# Tuning a minibinder against a cyclophilin-like protein

The target was Cyclophilin TM1367-like domain-containing protein.

Target sequence: MVETKILIDFEDIGIVECTLSDENNPRTYAAVLSRIPFESRANTWGAEIYFDTPITASIENSKKKVNIGDVAYWPPGKALCLFFGPTLASKGSEPVAASPVNVIGKVTKNIDVLSKVKDGTRLMVRFT

Starting minibinder sequence: DELEEKLQKISDMFKEYVEEGIENYDDLSDEQKKEYDEYLKYYDELGKKDKKKLYNMMKNAAKKEAEENQ

Backbone model:
């Protein structure tokens, strides 16, 4: 298992730290790292933040039921997703993705910043 | 409407994978891989507005499905 720390800087709101790993989706992990750094704009969907990326990856070991704190790649939208609670597809407290996602890591610091992020918030994904 | 039709086809393609239990590109048939690769090329040519239409289409479909199963 290889791990890499990244930062997602939400302009005027705060910075989260994520720890990515190749454990579950190694091809997606490598693809994501190959395109950092980049800028994007946030979208919200319940307790999910997602944003468009320049990353190309295919479905790998995709799943809809994810855990709070998961960082995942969403193939249909070429997007990264940060799950921090129930989404609009959830029936209970656990996050559910709109369609299967490739989980590649976890938010490891400042996860509560995500509840302050709004649609259109500018962001930068970068290495530490 | 040609855009809407293509976006719906993309959404349907991913839905088909779920229905078939396909979780990995390697498990796609040769025909499905060709279709997937064509989607990737098409998606790279979309503007921000059109990408957002696809996001909303798939998110809304998932929300509806969850509401129907409550």
């Amino acid at each position: 298992m290889v791990e890499t720390k990244i930062l997602i800087d939400f302009e005027d709101i705060g910075i989260v730290e994520c720890t990515l790993s190749d454990e579950n989706n190694p091809r997606t992990y490598a693809a994501v790292l190959s395109r950092i750094p980049f800028e994007s704009r946030a979208n919200t969907w319940g307790a999910e933040i997602y944003f468009d990326t320049p990353i190309t990856a295919s479905i790998e070991n995709s799943k809809k039921k994810v855990n709070i704190g998961d960082v995942a790649y969403w193939p249909p939208g070429k997007a990264l997703c940060l799950f921090f609670g129930p989404t609009l597809a959830s029936k209970g407290s656990e996050p559910v993705a709109a369609s299967p996602v490739n989980v590649i890591g976890k938010v490891t610091k400042n996860i509560d910043v995500l509840s302050k992020v709004k649609d259109g918030t500018r962001l930068m994904v970068r290495f530490t | 409407d040609e855009l809407e039709e293509k976006l719906q086809k993309i959404s349907d393609m991913f839905k088909e994978y779920v229905e078939e239990g396909i979780e990995n590109y390697d498990d796609l048939s040769d025909e499905q891989k060709k279709e997937y690769d064509e989607y990737l090329k098409y998606y790279d040519e979309l503007g921000k507005k059109d990408k957002k239409k696809l996001y909303n289409m798939m998110k809304n479909a998932a929300k509806k499905e969850a509401e129907e199963n409550q």

All structures and binding effects were computed rather than measured.

## Round 1: Lys63Gly

In the Lys63Gly variant, the binder's predicted hold on the target was weaker than that of the starting design, which remained the current lead. Lys63, in binder helix 3, had rested against target Leu88, whereas glycine only grazed target Trp45 and Leu88. Hydrogen bonds to target Ser62 and Lys91 also disappeared. Lost packing and glycine's poor helix propensity may both have contributed.

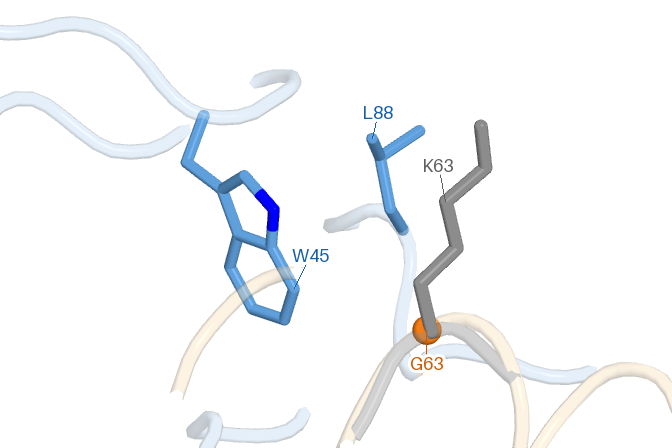
Lys63Gly near target Trp45 and Leu88, with the old side chain gray, the new residue orange and target residues blue. Throughout, dashed lines are the polar contacts of just the one model drawn; the description keeps to bonds found in a majority of the models.

## Round 2: Lys59Ile

Lys59Ile was predicted to bind far worse than the current lead. This helix 3 lysine had lain against target Trp45, Tyr50, Trp74 and Ala98 while forming a salt bridge with Glu48. The variant could not be placed reliably, but the old contacts suggest that this site suits a long, positively tipped side chain.

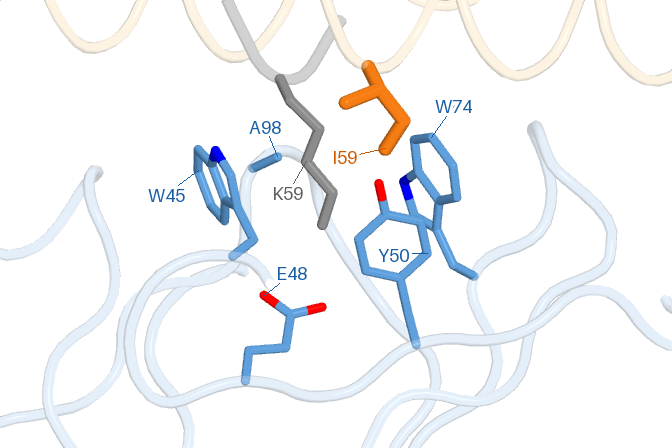
Lys59Ile with target Trp45, Glu48, Tyr50, Trp74 and Ala98.

## Round 3: Tyr55Glu

With Tyr55Glu, modelled affinity increased, and the variant became the current lead. In helix 3, tyrosine had touched target Tyr50, Trp74 and Gly77 and hydrogen-bonded to Asp52 and the Gly77 backbone. Glutamate kept only the Trp74 packing and sat near the like charge of target Asp52. Binder Lys52 gained a hydrogen bond to target Tyr50, but the contacts do not readily explain the improvement.

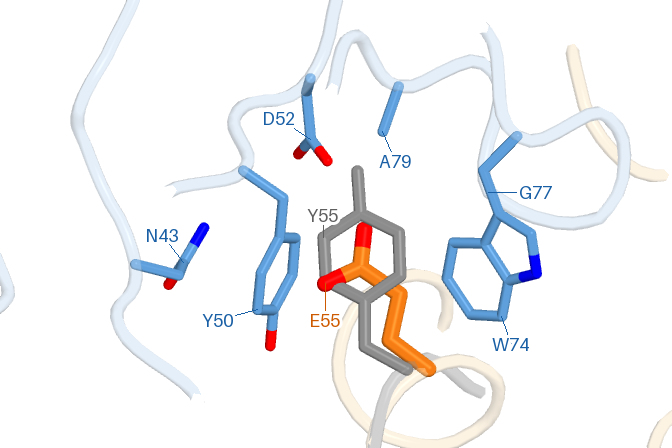
Tyr55Glu with target Tyr50, Asp52, Trp74 and Gly77.

## Round 4: Tyr25Phe

Introducing Tyr25Phe lowered predicted affinity relative to the new lead. In the loop after binder helix 1, phenylalanine preserved both the packing against target Ser58 and the backbone hydrogen bond with Ile59. Only the hydroxyl was removed, and the contacts leave its value unexplained.

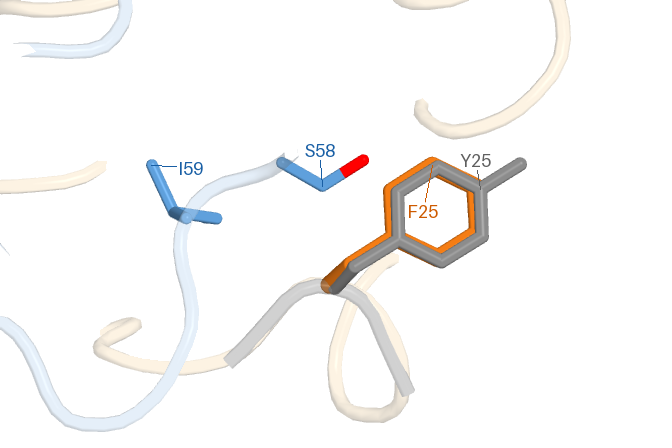
Tyr25Phe beside target Ser58 and Ile59.

## Round 5: Tyr36Phe

The Tyr36Phe variant had a far weaker computed hold on the target. Tyr36, in binder helix 2, had touched target Ser58 and hydrogen-bonded to the Ile59 backbone. Phenylalanine lay against both residues but lacked the bonding hydroxyl, suggesting that packing could not replace the polar link.

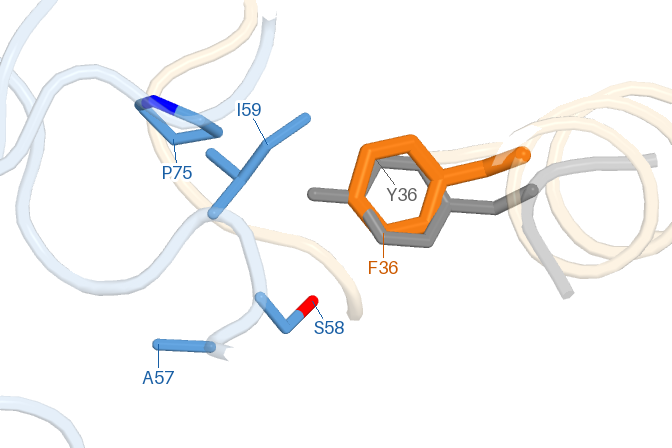
Tyr36Phe with target Ala57, Ser58, Ile59 and Pro75.

## Round 6: Tyr25Leu

Tyr25Leu was expected to bind much less well than the current lead. Leucine touched target Ser58 and Ile59 but lost tyrosine's backbone hydrogen bond with Ile59. The neighboring salt bridge from binder Asp26 to target Arg27 also went, so the substitution probably disturbed how the loop was seated.

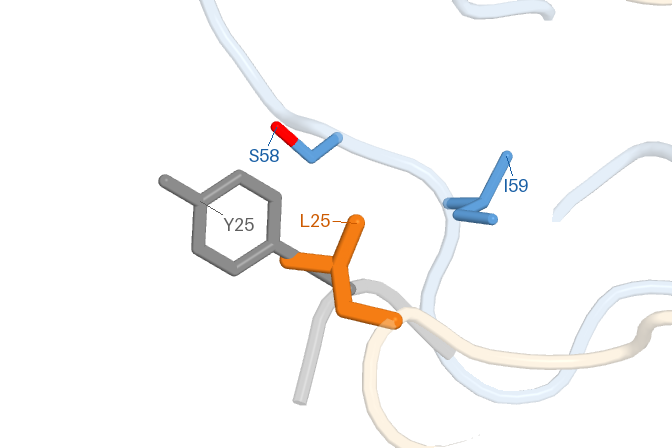
Tyr25Leu beside target Ser58 and Ile59.

## Round 7: Ala66Phe

With Ala66Phe, predicted affinity fell sharply. Alanine, late in binder helix 3, had met target Ala89, and phenylalanine extended that contact to Ser90 and Lys91. Binder Lys52 meanwhile lost its bond to target Tyr50. The ring touched more residues, but its bulk may have strained the fit of the helix.

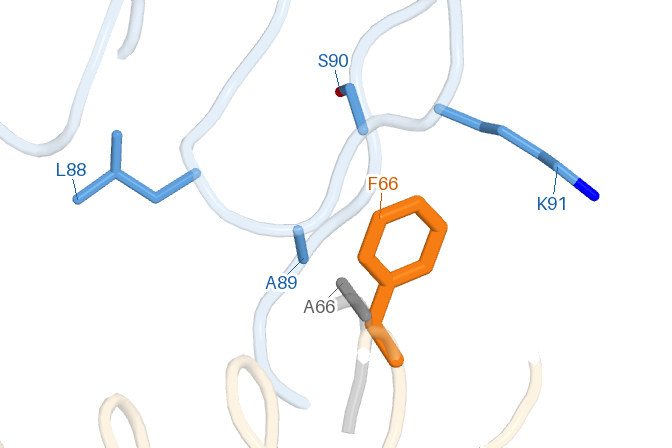
Ala66Phe with target Leu88, Ala89, Ser90 and Lys91.

## Round 8: Leu40Phe

Introducing Leu40Phe greatly lowered modelled affinity. In the current lead, this helix 2 leucine had no consistent target contact, whereas phenylalanine reached target Thr56, Ala57 and Ser58. These added contacts do not account for the loss, though a large ring may suit that fairly polar loop poorly.

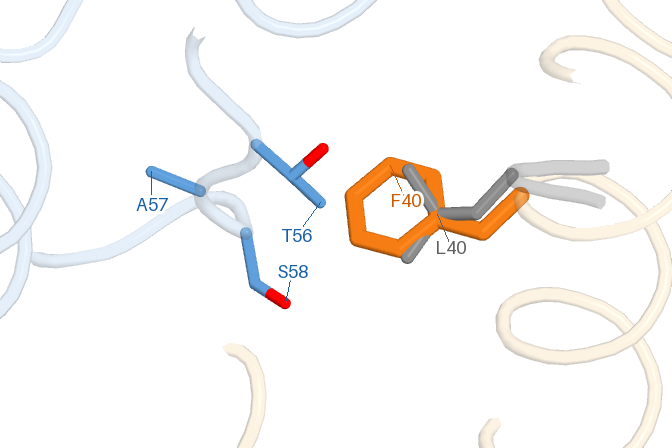
Leu40Phe beside target Thr56, Ala57 and Ser58.

## Round 9: Phe14Val

In the Phe14Val variant, the predicted grip was far weaker. Phe14, in binder helix 1, had nestled against target Ile59 and Pro76, while valine merely brushed Pro76 and Ser99. Binder Tyr17 also lost contact with target Ile59. Valine was probably too short to cover this nonpolar patch.

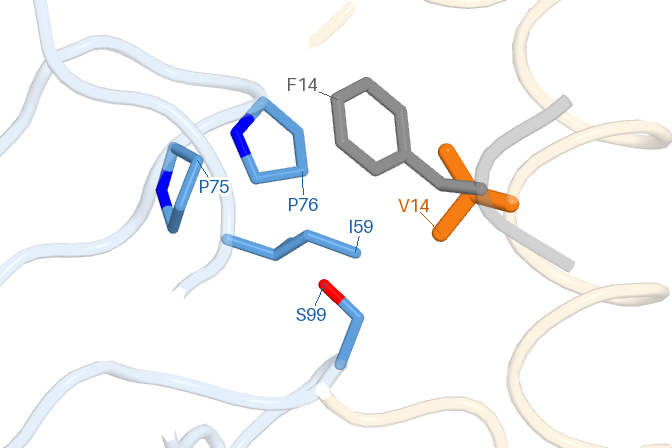
Phe14Val with target Ile59, Pro75, Pro76 and Ser99.

## Round 10: Phe14Tyr

Phe14Tyr was predicted to bind about as well as the current lead and was not kept. Tyrosine preserved the ring's contacts with target Ile59 and Pro76, although binder Asn24 and Tyr39 lost hydrogen bonds to target Glu60 and Pro75, respectively. A ring of the same size appeared sufficient.

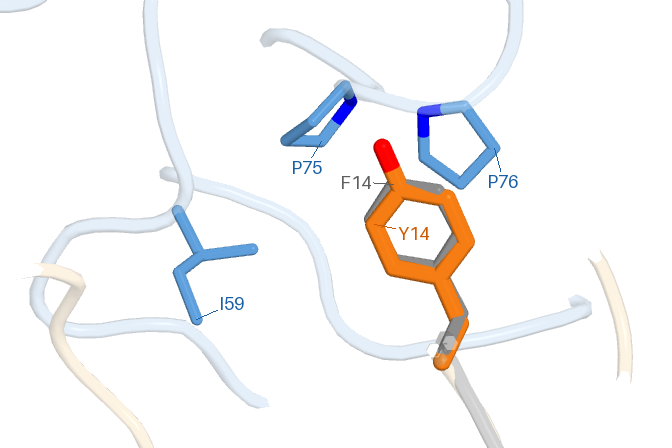
Phe14Tyr with target Ile59, Pro75 and Pro76.

## Round 11: Asn24Glu

With Asn24Glu, computed affinity decreased steeply. This binder loop position retained its packing and backbone pairing with target Glu60, but lost the side-chain hydrogen bond to that residue's backbone. The salt bridge from binder Asp26 to target Arg27 also broke. Another negative charge beside target Glu60 may have been unfavorable.

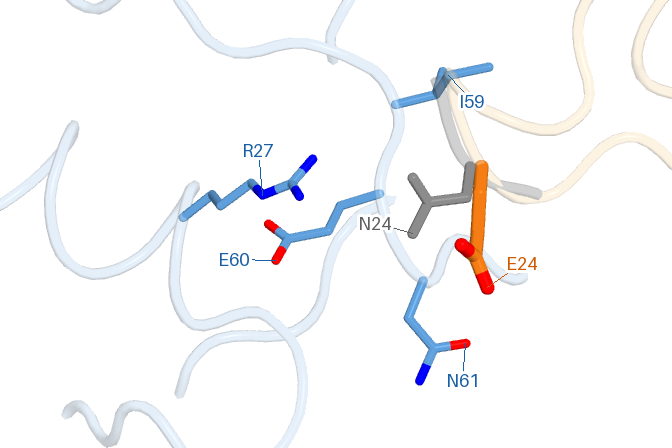
Asn24Glu with target Arg27, Ile59, Glu60 and Asn61.

## Round 12: Tyr25Asp

Introducing Tyr25Asp cut predicted affinity severely. The binder shifted, and its residue 25 traded the Ser58 contact and Ile59 backbone bond on the target for packing along Ile59, Glu60 and Asn61 and hydrogen bonds with Ser62. Binder Val18 left target Pro100. The new bonds apparently could not compensate for the displaced interface.

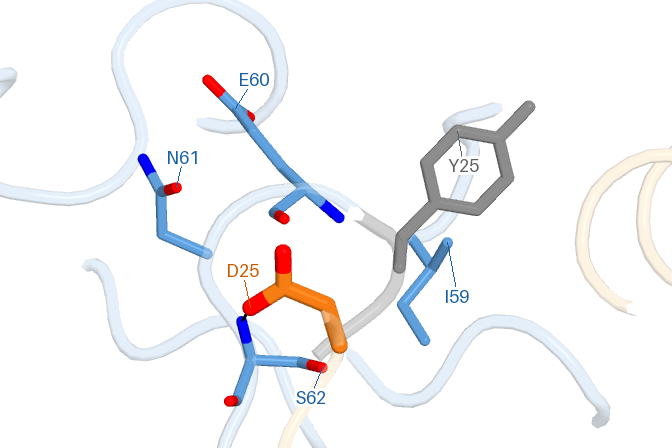
Tyr25Asp with target Ile59, Glu60, Asn61 and Ser62, the old binder overlaid on the new pose.

## Round 13: Met58Thr

The Met58Thr variant had a weaker modelled hold on the target. Both side chains, in binder helix 3, contacted target Trp74 and Pro76, so a change of partners was not the explanation. Long, flexible methionine may have filled the space against those rings better than short, branched threonine.

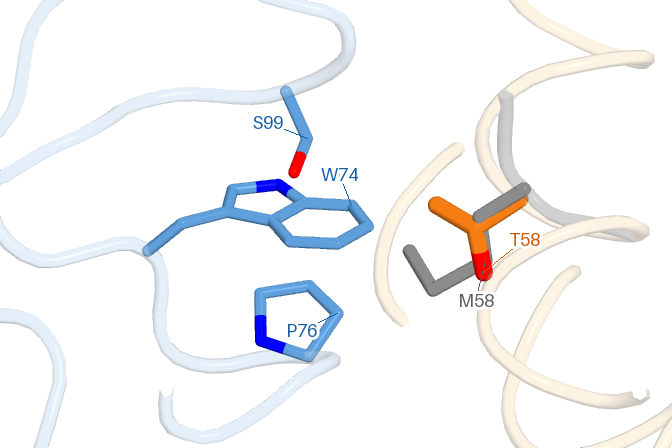
Met58Thr with target Trp74, Pro76 and Ser99.

## Round 14: Phe14Trp

Predicted binding for Phe14Trp was far worse than for the current lead. Tryptophan kept the contacts with target Ile59 and Pro76 and added Pro75, but binder Tyr36 lost its hydrogen bond to the target Ile59 backbone. The larger ring may have crowded this part of the interface.

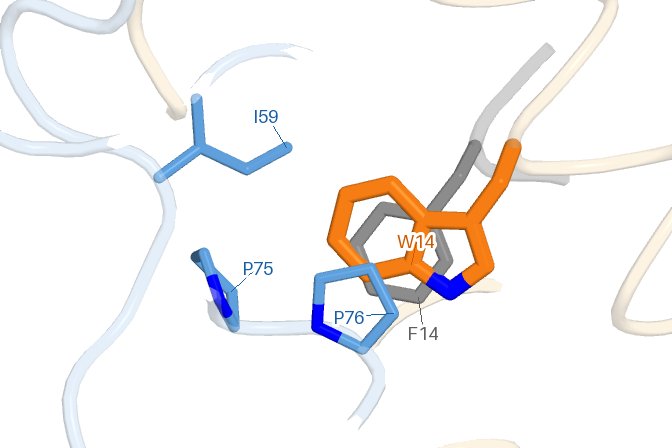
Phe14Trp with target Ile59, Pro75 and Pro76.

## Round 15: Phe14Leu

With Phe14Leu, expected affinity dropped far below the current lead's. Leucine still met target Pro76 but no longer reached Ile59, and it caused the same losses elsewhere as valine. Together, the substitutions at binder position 14 suggest that ring shape and reach mattered beyond hydrophobicity alone.

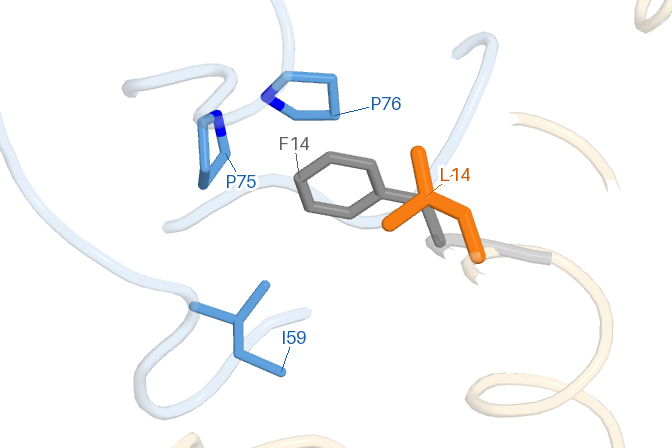
Phe14Leu with target Ile59, Pro75 and Pro76.

## Round 16: Lys52Thr

Introducing Lys52Thr left predicted affinity about the same, and the current lead stayed. This helix 3 lysine had hydrogen-bonded to target Asn43 and Tyr50, whereas threonine found no lasting partner. Those bonds were perhaps dispensable, or offset by changes such as the restored bond from binder Asn69 to target Lys91.

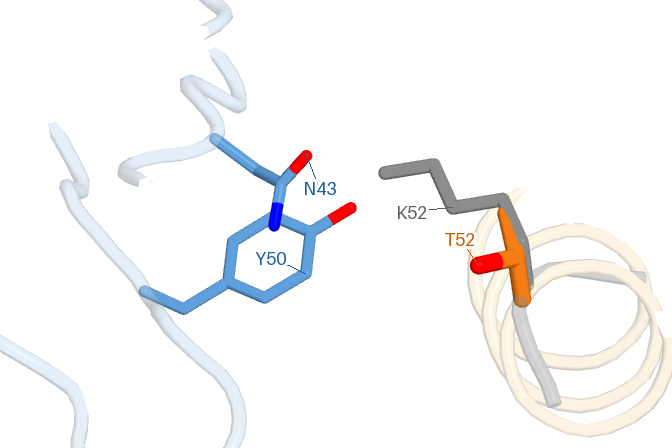
Lys52Thr near target Asn43 and Tyr50.

## Round 17: Val18Glu

In the Val18Glu variant, the predicted hold was stronger, so this substitution joined Tyr55Glu in the current lead. In helix 1, glutamate retained valine's contact with target Pro100 and added packing and a salt bridge with Lys64. Binder Glu23 gained backbone pairing with target Asn61, while binder Asn24 lost its bonds to target Glu60. The new charge pair plausibly drove the gain, despite binder Lys15 also lying near target Lys64.

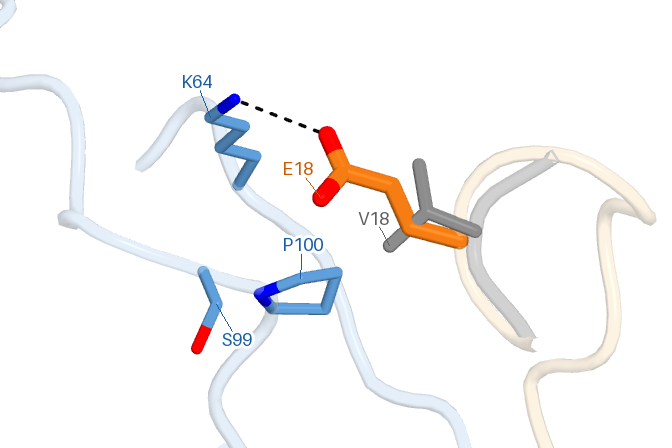
Val18Glu with target Lys64, Ser99 and Pro100.

## Round 18: Ala62Trp

Ala62Trp was computed to bind far worse than the new lead. Alanine, in binder helix 3, had fitted against target Trp45 and Ala98, whereas tryptophan met Trp45, Leu88 and Ala89. Binder Lys59 and Lys63 lost their respective contacts with target Ala98 and Leu88, suggesting that the bulky ring displaced its neighbors.

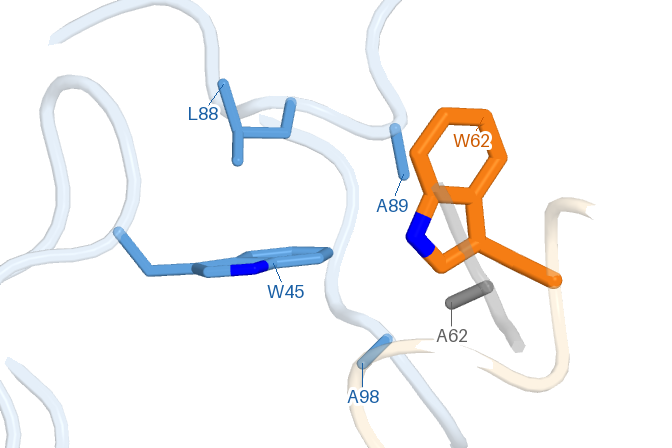
Ala62Trp with target Trp45, Leu88, Ala89 and Ala98.

## Round 19: Glu23Asp

With Glu23Asp, modelled affinity roughly matched the current lead's, and the substitution was not carried forward. This binder loop residue kept its packing against target Asn61 and its backbone bonds with Asn61 and Ser62, and added packing against Ser62. Reliance on backbone bonds probably made the shorter side chain tolerable.

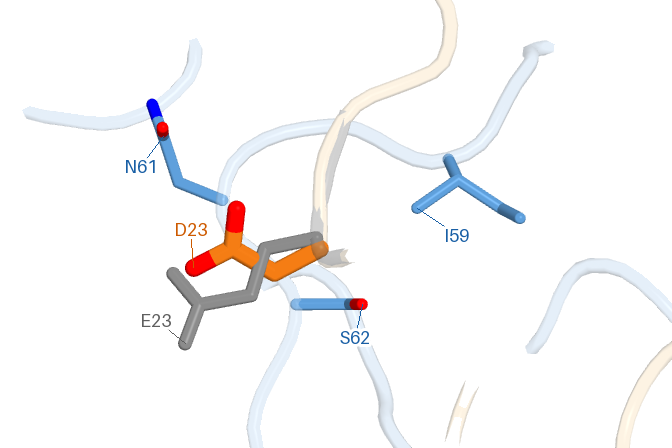
Glu23Asp with target Ile59, Asn61 and Ser62.

## The final design and what the target favors

The best design was Val18Glu+Tyr55Glu, which had a confidently modelled interface and was predicted to bind far better than the starting design.

Final sequence: DELEEKLQKISDMFKEYEEEGIENYDDLSDEQKKEYDEYLKYYDELGKKDKKKLENMMKNAAKKEAEENQ

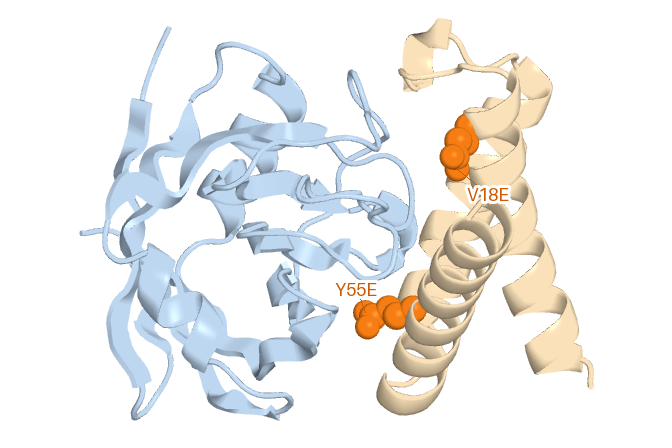
The final complex, with the target pale blue, the binder pale orange and the Val18Glu+Tyr55Glu side chains as orange spheres.

In binder helix 1, the predictions favored phenylalanine or tyrosine at position 14, against target Pro76, and glutamate at 18, beside target Lys64. The binder loop paired with the target backbone between Ile59 and Ser62. It accepted either acidic residue at binder position 23 but did best with asparagine at 24 and tyrosine at 25. In helix 2, position 36 also favored tyrosine over phenylalanine.

Binder helix 3 covered the target's aromatic patch of Trp45, Tyr50 and Trp74. Here the predictions favored glutamate at 55, for unclear reasons, methionine at 58, lysine at 59 to pair with target Glu48, and lysine over glycine at 63. They argued against trimming well-seated side chains, removing the hydroxyls at binder positions 25 and 36, or placing large aromatic rings at 40, 62 and 66, even where those rings touched more of the target.